Side-chain changes in a nanobody against L-rhamnose mutarotase

The target was L-rhamnose mutarotase from Alphaproteobacteria.

Target sequence: MSQRVCLALDLVDDQELISAYEKWHRVGNVPVEIVKSIADFGVENMEIFRAGNRMFMIMDVADNFSENVKAEADSKNPHVQKWGELMKKFQQPIPAAGPDGTWFPMENIYRLTDHIAYYKDKS

Starting nanobody, numbered sequentially along the chain: DVQLVESGGGLVQAGGSLRLSCAASGFTVNDAKMYWGRQAPGKGREWVSMIKAGSDDTAYASSVKGRFTISRDNAKNTLYLQMNNLKPEDTALYYCAYSTVKFGGSFLSWGQGTQVTVSS

Predicted structure:
């Protein structure tokens, strides 16, 4: 069973920077070491969506996924560090995250299956 | 293994003060950008304060500026939030966090939080 992690981040609202950011994320343009750093550490799937300069990331992570283990591994990986520096040029925080360009956790406010279960218990 | 453990929350009357602590292990607090965030009941998480790595440069959300002070004690590897002149709207679960680079981007890793309740 996997867990779903949802995060938000904005892009600098500049058409050329947005286009460059998307180009960097095309298949073949992401360094293989970045792809391995994700795939080898319990991330089963990851997608990023954009509307205007707003982005949404959804990940499916294994039940034994540890953010701390991933962060520790990445802190020692020069490819991840270099990629992160590059990404700073394009990214900016959403207002709730403050002044740093950081992927920010989203709150789940509705899950249909919880509501279905509630009404089944009432019946 | 990285851990962030918040403490110092509690019930306090409006106008009062609390000091929150965030004990860190698995990394050096001074080497990271450190944050306080909060989540009020029924609302999304929001940032409160930030202190830059290796310096005393700080930033505050407008709602707390002048009332809250972020600091760190490098000898104890601990982050603090001094909260003065507390208001009922400051009632929230308060989290500390540090900024890391993972998944090819910048992320916050959060603690479990400590509850602050401000009564009128």
């Amino acid at each position: 069973m996997s867990q779903r992690v949802c995060l938000a981040l904005d892009l600098v609202d500049d058409q050329e920077l947005i286009s460059a950011y998307e180009k960097w994320h095309r298949v073949g343009n992401v360094p293989v070491e970045i792809v391995k750093s994700i795939a080898d550490f319990g991330v089963e799937n990851m997608e990023i969506f954009r509307a205007g300069n707003r982005m949404f990331m959804i990940m499916d992570v294994a039940d034994n996924f540890s953010e701390n283990v991933k962060a520790e591994a990445d802190s020692k990986n020069p490819h991840v560090q270099k990629w992160g520096e590059l990404m700073k040029k394009f990214q900016q925080p959403i207002p709730a995250a403050g002044p740093d360009g950081t992927w920010f956790p989203m709150e789940n406010i509705y899950r249909l299956t919880d509501h279905i279960a509630y009404y089944k218990d009432k019946s | 293994d990285v851990q962030l453990v918040e403490s110092g929350g509690g019930l306090v009357q409006a106008g009062g003060s609390l000091r929150l602590s965030c004990a860190a292990s698995g990394f050096t607090v001074n080497d990271a950008k450190m944050y306080w965030g909060r989540q009020a009941p029924g609302k999304g998480r929001e940032w409160v304060s930030m202190i830059k790595a290796g310096s005393d440069d700080t930033a505050y959300a407008s709602s707390v500026k002048g009332r809250f002070t972020i600091s760190r004690d490098n000898a104890k590897n601990t982050l603090y939030l001094q909260m003065n002149n507390l208001k009922p709207e400051d009632t929230a679960l308060y989290y500390c966090a540090y900024s890391t680079v993972k998944f090819g981007g910048s992320f916050l890793s959060w603690g479990q939080g400590t509850q602050v309740t401000v009564s009128s």

All structures and outcomes here reflect how a computer model saw the interface, and none was measured in a laboratory.

1. The first mutant combined Gly26Lys and Lys33Asn in the binder's CDR1 loop. Gly26 had no consistent target contact, while Lys33 formed a salt bridge with target Asp100. Predicted binding was about the same, and the starting nanobody remained the best design so far. Lys26 found no partner, and Asn33 hydrogen-bonded to Asp100, suggesting that a neutral donor could stand in for the positive charge.

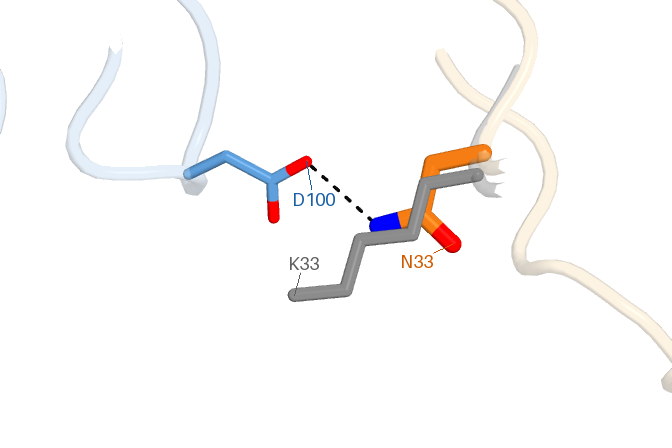
Lys33Asn beside target Asp100, with the old side chain in gray, the new one in orange and the target in blue. The close-ups each come from a single predicted structure, whose polar contacts are dashed; some don't hold up in repeat predictions, and the text doesn't count them.

2. Lys102Asn and Leu108Gln altered CDR3. Lys102 had paired with target Glu67 and lain against Ala71 and Asp74, while Leu108 rested on target Thr102 and Phe104. The mutant ranked lower and was dropped. Its placement was too uncertain to read contacts from, but a polar amide plausibly suited the target's phenylalanine ring less well than leucine did.

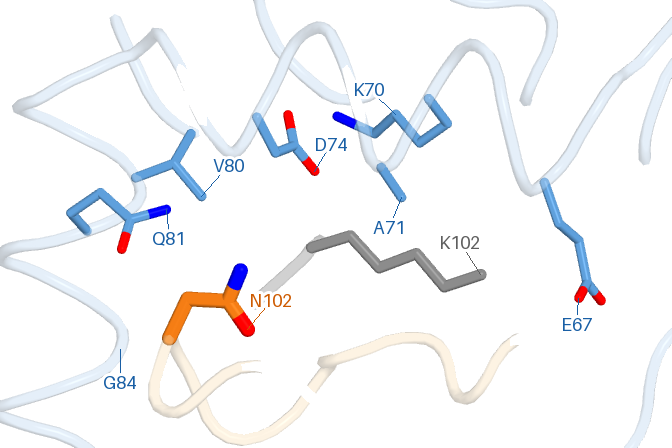
Lys102Asn overlaid on the earlier pose, near target Glu67, Ala71 and Asp74.

3. Gly104Trp and Phe107Trp put two indole rings into CDR3. The backbone of Gly104 had hydrogen-bonded to target Trp83, and Phe107 had nestled against target Leu7, Met57 and Trp103. These changes were predicted to destabilize the complex and were not kept. No reliable pose emerged, though one or both rings may have been too bulky to fit.

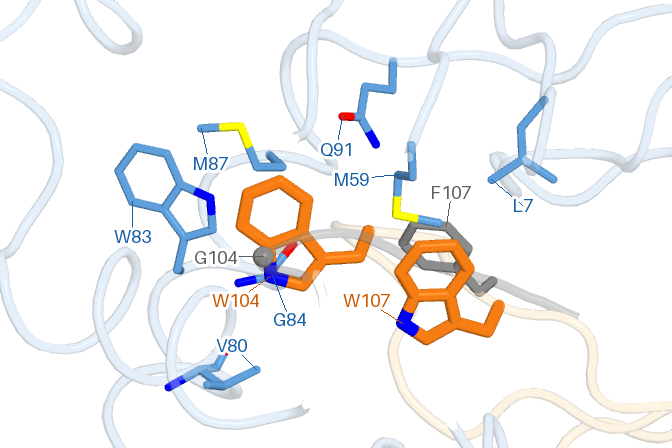
Gly104Trp and Phe107Trp overlaid on the earlier pose, near target Leu7, Trp83 and Met87.

4. Next came Thr100Tyr and Lys102Ile. Binder Thr100 only grazed Ala71, on the target helix where Lys102 made its salt bridge. Predicted binding was weaker, so the starting design stayed. With no dependable structure, the effect of the added ring could not be separated from that of the lost charge.

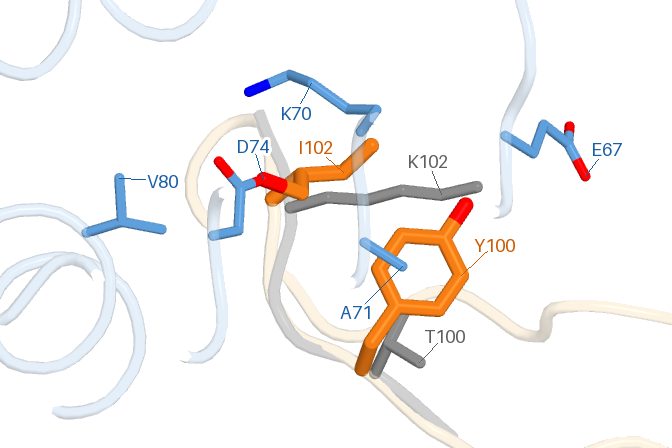
Thr100Tyr and Lys102Ile with target Glu67, Ala71 and Asp74.

5. Phe103Arg and Ser106Glu introduced charges into CDR3. Phe103 had sat among target Ile38, Val43, Met46, Met59, Phe65 and Lys70, while Ser106 hydrogen-bonded to target Thr102 and the backbone of Trp103. The pair was expected to reduce affinity and was set aside. The pose was unresolved, but burying arginine in a largely nonpolar pocket would probably have been costly.

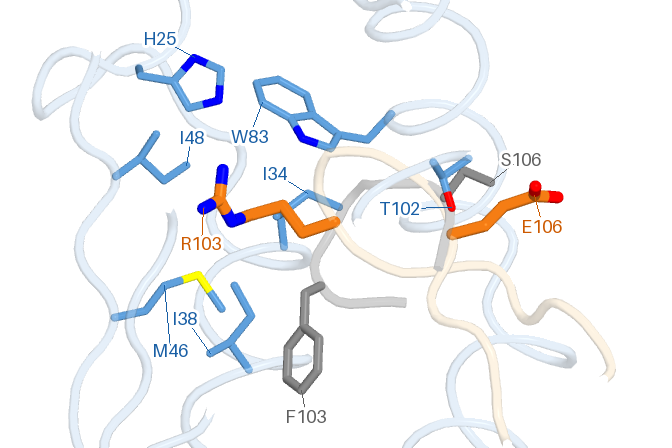
Phe103Arg and Ser106Glu with target Ile38, Met46, Trp83 and Thr102.

6. Phe107Leu and Leu108Asn changed two neighbors that together covered target Leu7, Met57, Thr102, Trp103 and Phe104. This mutant ranked below the starting design and could not be placed with confidence. A smaller side chain at 107 and a polar one at 108 may have left this mostly hydrophobic surface poorly covered.

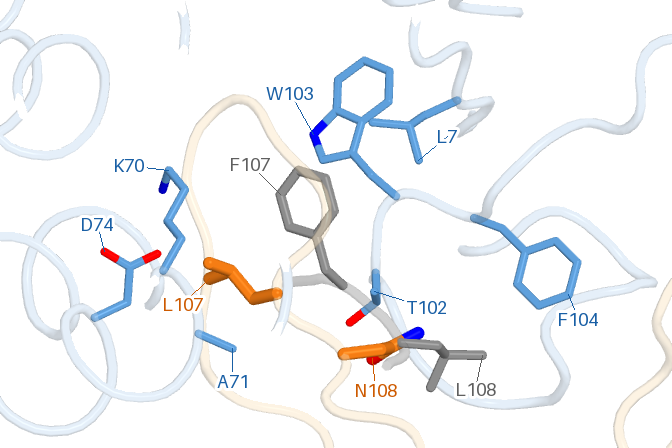
Phe107Leu and Leu108Asn with target Leu7, Trp103 and Phe104.

7. Gly26Pro, at a binder position without a regular partner, accompanied Phe107Arg, which replaced the ring lying on target Leu7, Met57 and Trp103. The changes were predicted to destabilize the complex and were discarded. No trustworthy pose was available. Arginine seemed a poor match for those nonpolar residues, although proline could also have strained CDR1.

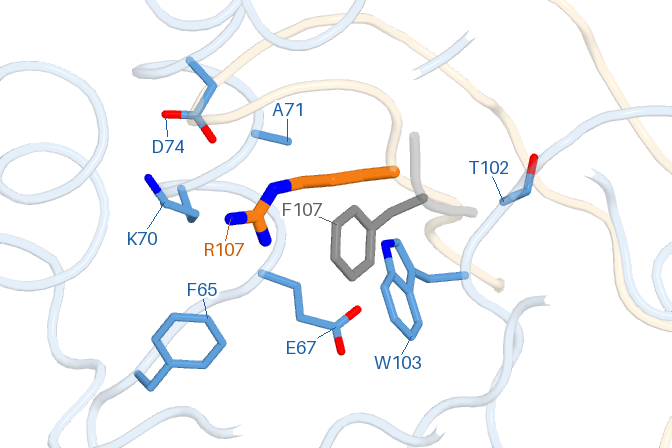
Phe107Arg overlaid on the earlier pose, near target Phe65, Glu67 and Trp103.

8. Gly26Leu varied the same CDR1 glycine, and Leu108Ser shortened the side chain touching target Thr102 and Phe104. Predicted binding was weaker than for the starting design, and the binding geometry was uncertain. Serine probably offered too little nonpolar surface, but an effect of Leu26 could not be excluded.

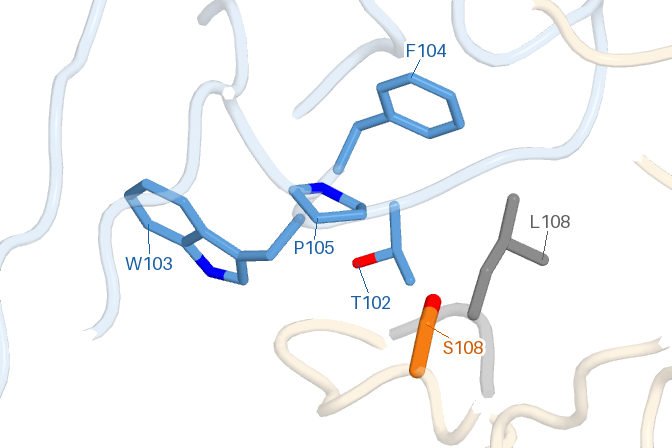
Leu108Ser with target Thr102, Trp103, Phe104 and Pro105.

9. Phe107Gln replaced the ring beside target Leu7, Met57 and Trp103, and Leu108Gly removed the side chain beside target Phe104. The combination was expected to reduce affinity and was not carried forward. Although its contacts could not be assigned, the result fitted a preference for hydrophobic packing along this stretch of CDR3.

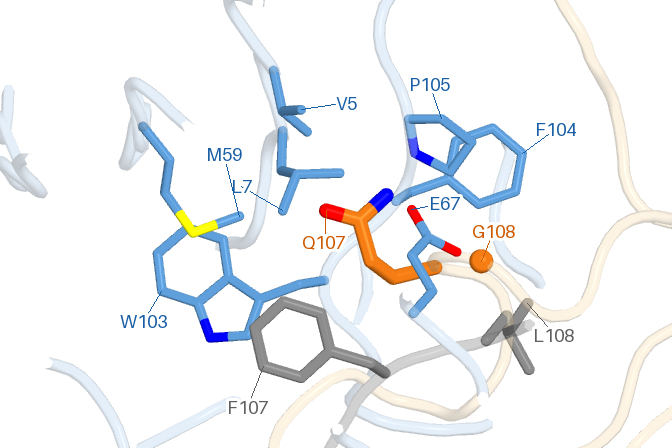
Phe107Gln and Leu108Gly overlaid on the earlier pose, near target Leu7, Trp103 and Phe104.

10. Ser99Lys and Gly104Tyr were made together. Ser99 had brushed target Asp100 and Thr102, and Gly104 had made its backbone hydrogen bond to target Trp83. The mutant ranked lower, leaving the starting design in place. It gave no clear pose. Like tryptophan, tyrosine may have been too rigid and bulky at 104, though the lysine could also have contributed.

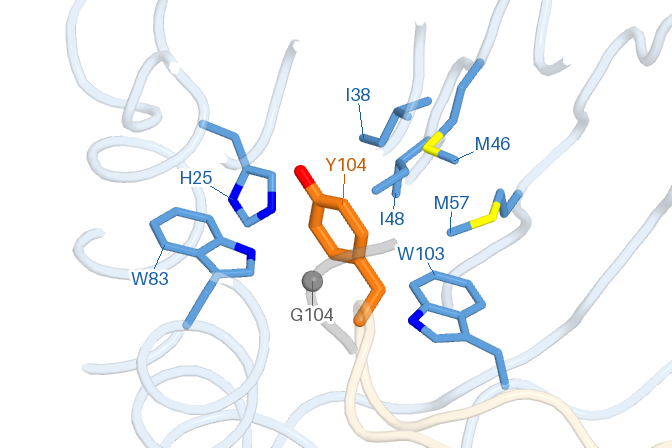
Gly104Tyr with target His25, Ile48, Met57 and Trp83.

11. Ala32Tyr was paired with Lys33Asn in CDR1, where Ala32 had no lasting contact and Lys33 bridged to target Asp100. Predicted binding was far stronger, and this became the best design so far. Tyr32 leaned on target Ser75, and Asn33 hydrogen-bonded to Asp100. The nanobody shifted, bringing its Asp1 and Val2 to target Glu72 and its Met50 to target Pro99, while its Lys102 lost the salt bridge. Since Lys33Asn had appeared in the first mutant without benefit, the tyrosine's longer reach was a plausible cause, although it was never tested alone.

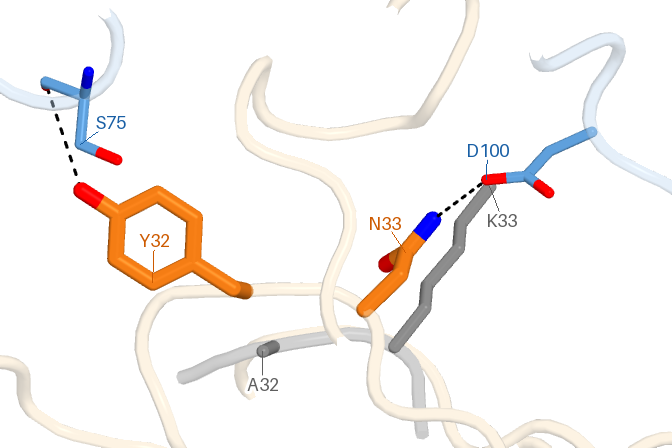
Ala32Tyr and Lys33Asn with target Ser75 and Asp100.

12. Met50Phe in CDR2 and Phe103Leu in CDR3 were made on this new background. Met50 touched target Pro99, and Phe103 now made a backbone hydrogen bond to target Lys88. The mutant ranked far lower and was dropped. Yet Phe50 still met Pro99, and Leu103 settled against target Ile38, Met46, Met59 and Lys70. Binder Thr100 and Lys102 lost backbone hydrogen bonds to target Gln81, but other bonds formed, so the contacts did not readily explain the large decline.

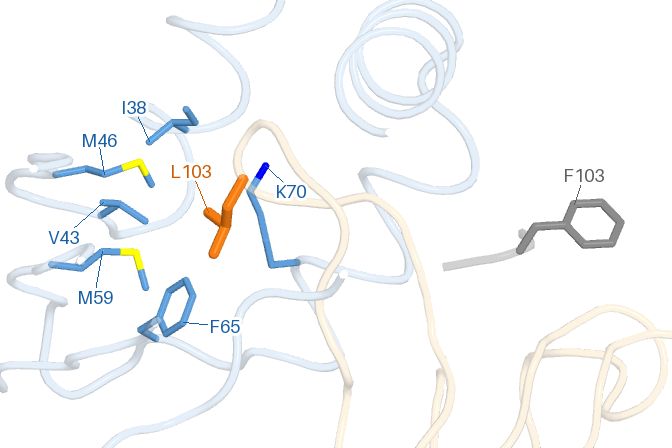
Phe103Leu with both designs overlaid, near target Ile38, Met46, Met59 and Lys70.

13. Tyr32Thr replaced the ring on target Ser75, and Gly105His added a side chain where CDR3 had skimmed target Lys88 and Asp100 through Thr102. The pair was predicted to destabilize the complex greatly and was not kept. The pose moved, with His105 contacting target Met57 and hydrogen-bonding to target Trp103. However, Thr32 had no stable partner, and the binder lost its Val2 contact with target Glu72 and its backbone bonds to Gln81. Those losses may have outweighed the histidine's gains.

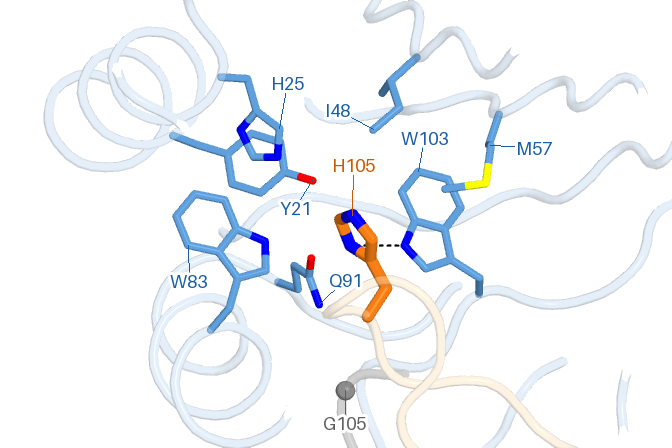
Gly105His with both designs overlaid, near target His25, Met57 and Trp103.

14. Lys102Ser and Gly104Gln changed the middle of CDR3. The backbone of Lys102 had bonded to target Gln81, while Gly104 scarcely reached target Lys88 and Asp100. These changes were expected to enhance affinity, and both joined the best design so far. Ser102 hydrogen-bonded to target Asp74. Gln104 lay among target His25, Ile48, Met57, Met87 and Trp103, hydrogen-bonding to Tyr21 and His25 and making backbone hydrogen bonds with Gln91 and Trp103. Its flexible chain and amide tip probably suited a pocket with both nonpolar walls and polar groups, though neither change was isolated.

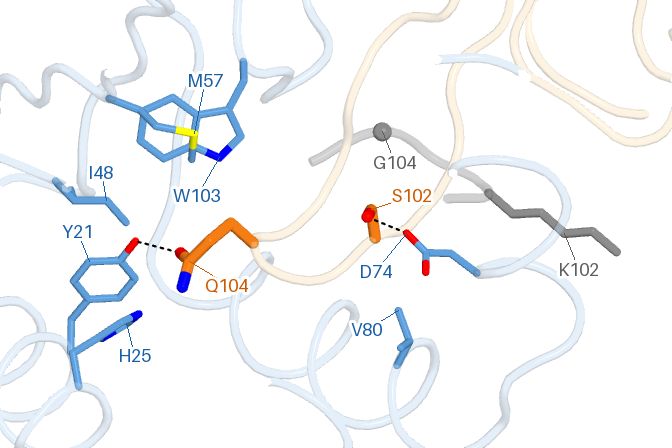
Lys102Ser and Gly104Gln with both designs overlaid, near target Tyr21, His25, Asp74 and Trp103.

15. Ser102Phe replaced the hydroxyl bonded to target Asp74, and Gln104Gly removed the side chain reaching target Tyr21 and His25. Predicted binding was far weaker, and neither change was retained. No credible pose was found. Emptying the pocket while putting a large nonpolar ring near an aspartate could have accounted for the loss.

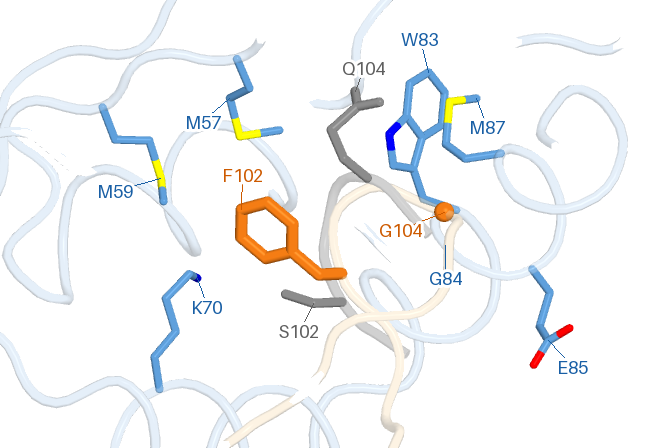
Ser102Phe and Gln104Gly overlaid on the earlier pose, near target Met57, Trp83 and Met87.

16. Gln104Gly again removed the pocket-filling glutamine, this time with Gly105Leu, at a position lightly touching target Gly84, Met87, Lys88 and Gln91. The mutant ranked far below the best design so far. Gly104 made a backbone hydrogen bond to target Trp83, Leu105 pressed against target Met46, Met57 and Trp103, and binder Val2 left target Asn68 and Glu72. Leucine's nonpolar contacts apparently could not replace the glutamine's hydrogen bonds.

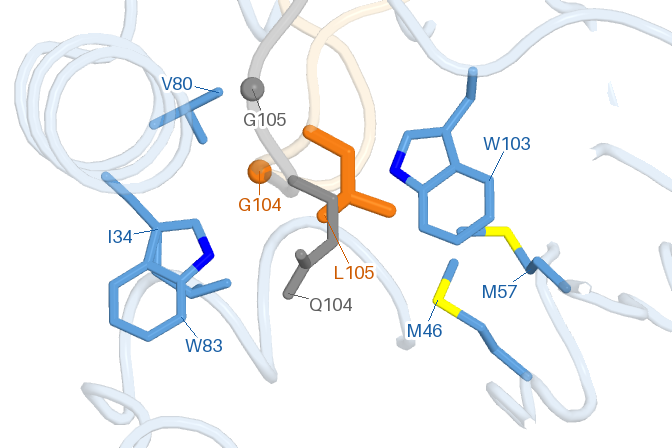
Gln104Gly and Gly105Leu with both designs overlaid, near target Met46, Met57, Trp83 and Trp103.

The best design overall was mutant 14, carrying Ala32Tyr, Lys33Asn, Lys102Ser and Gly104Gln. It ranked far above the start, and its interface was predicted with moderate confidence.

Final sequence: DVQLVESGGGLVQAGGSLRLSCAASGFTVNDYNMYWGRQAPGKGREWVSMIKAGSDDTAYASSVKGRFTISRDNAKNTLYLQMNNLKPEDTALYYCAYSTVSFQGSFLSWGQGTQVTVSS

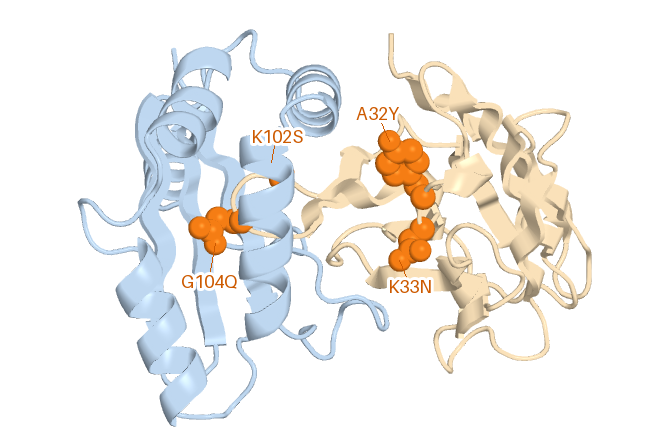
The final complex, with the target in pale blue, the binder in pale orange and the side chains that differ from the start as orange spheres.

Against this target, the predictions favored a CDR3 that combined hydrophobic packing with well-placed hydrogen bonds. Binder Phe103 lay against target Ile38, Met46 and Met57, Phe107 against target Leu7, Met57 and Trp103, and Leu108 and Trp110 against target Phe104. Glutamine at binder position 104 reached target Tyr21 and His25, alongside a small hydrogen-bonding residue at 102 facing target Asp74.

Outside CDR3, the predictions favored tyrosine at binder position 32, although its contact with target Ser75 was not evident in the final model. Hydrogen-bond donors at 33 and 35 met target Asp100, while binder Trp47 and Met50 covered target Pro99. Neither starting salt bridge was needed in the top-ranked design.

Because changes came in pairs, the evidence on what to avoid was indirect. The predictions disfavored designs that replaced either CDR3 phenylalanine, put glycine or a polar residue at 108, placed an aromatic ring at 104, or enlarged Gly105.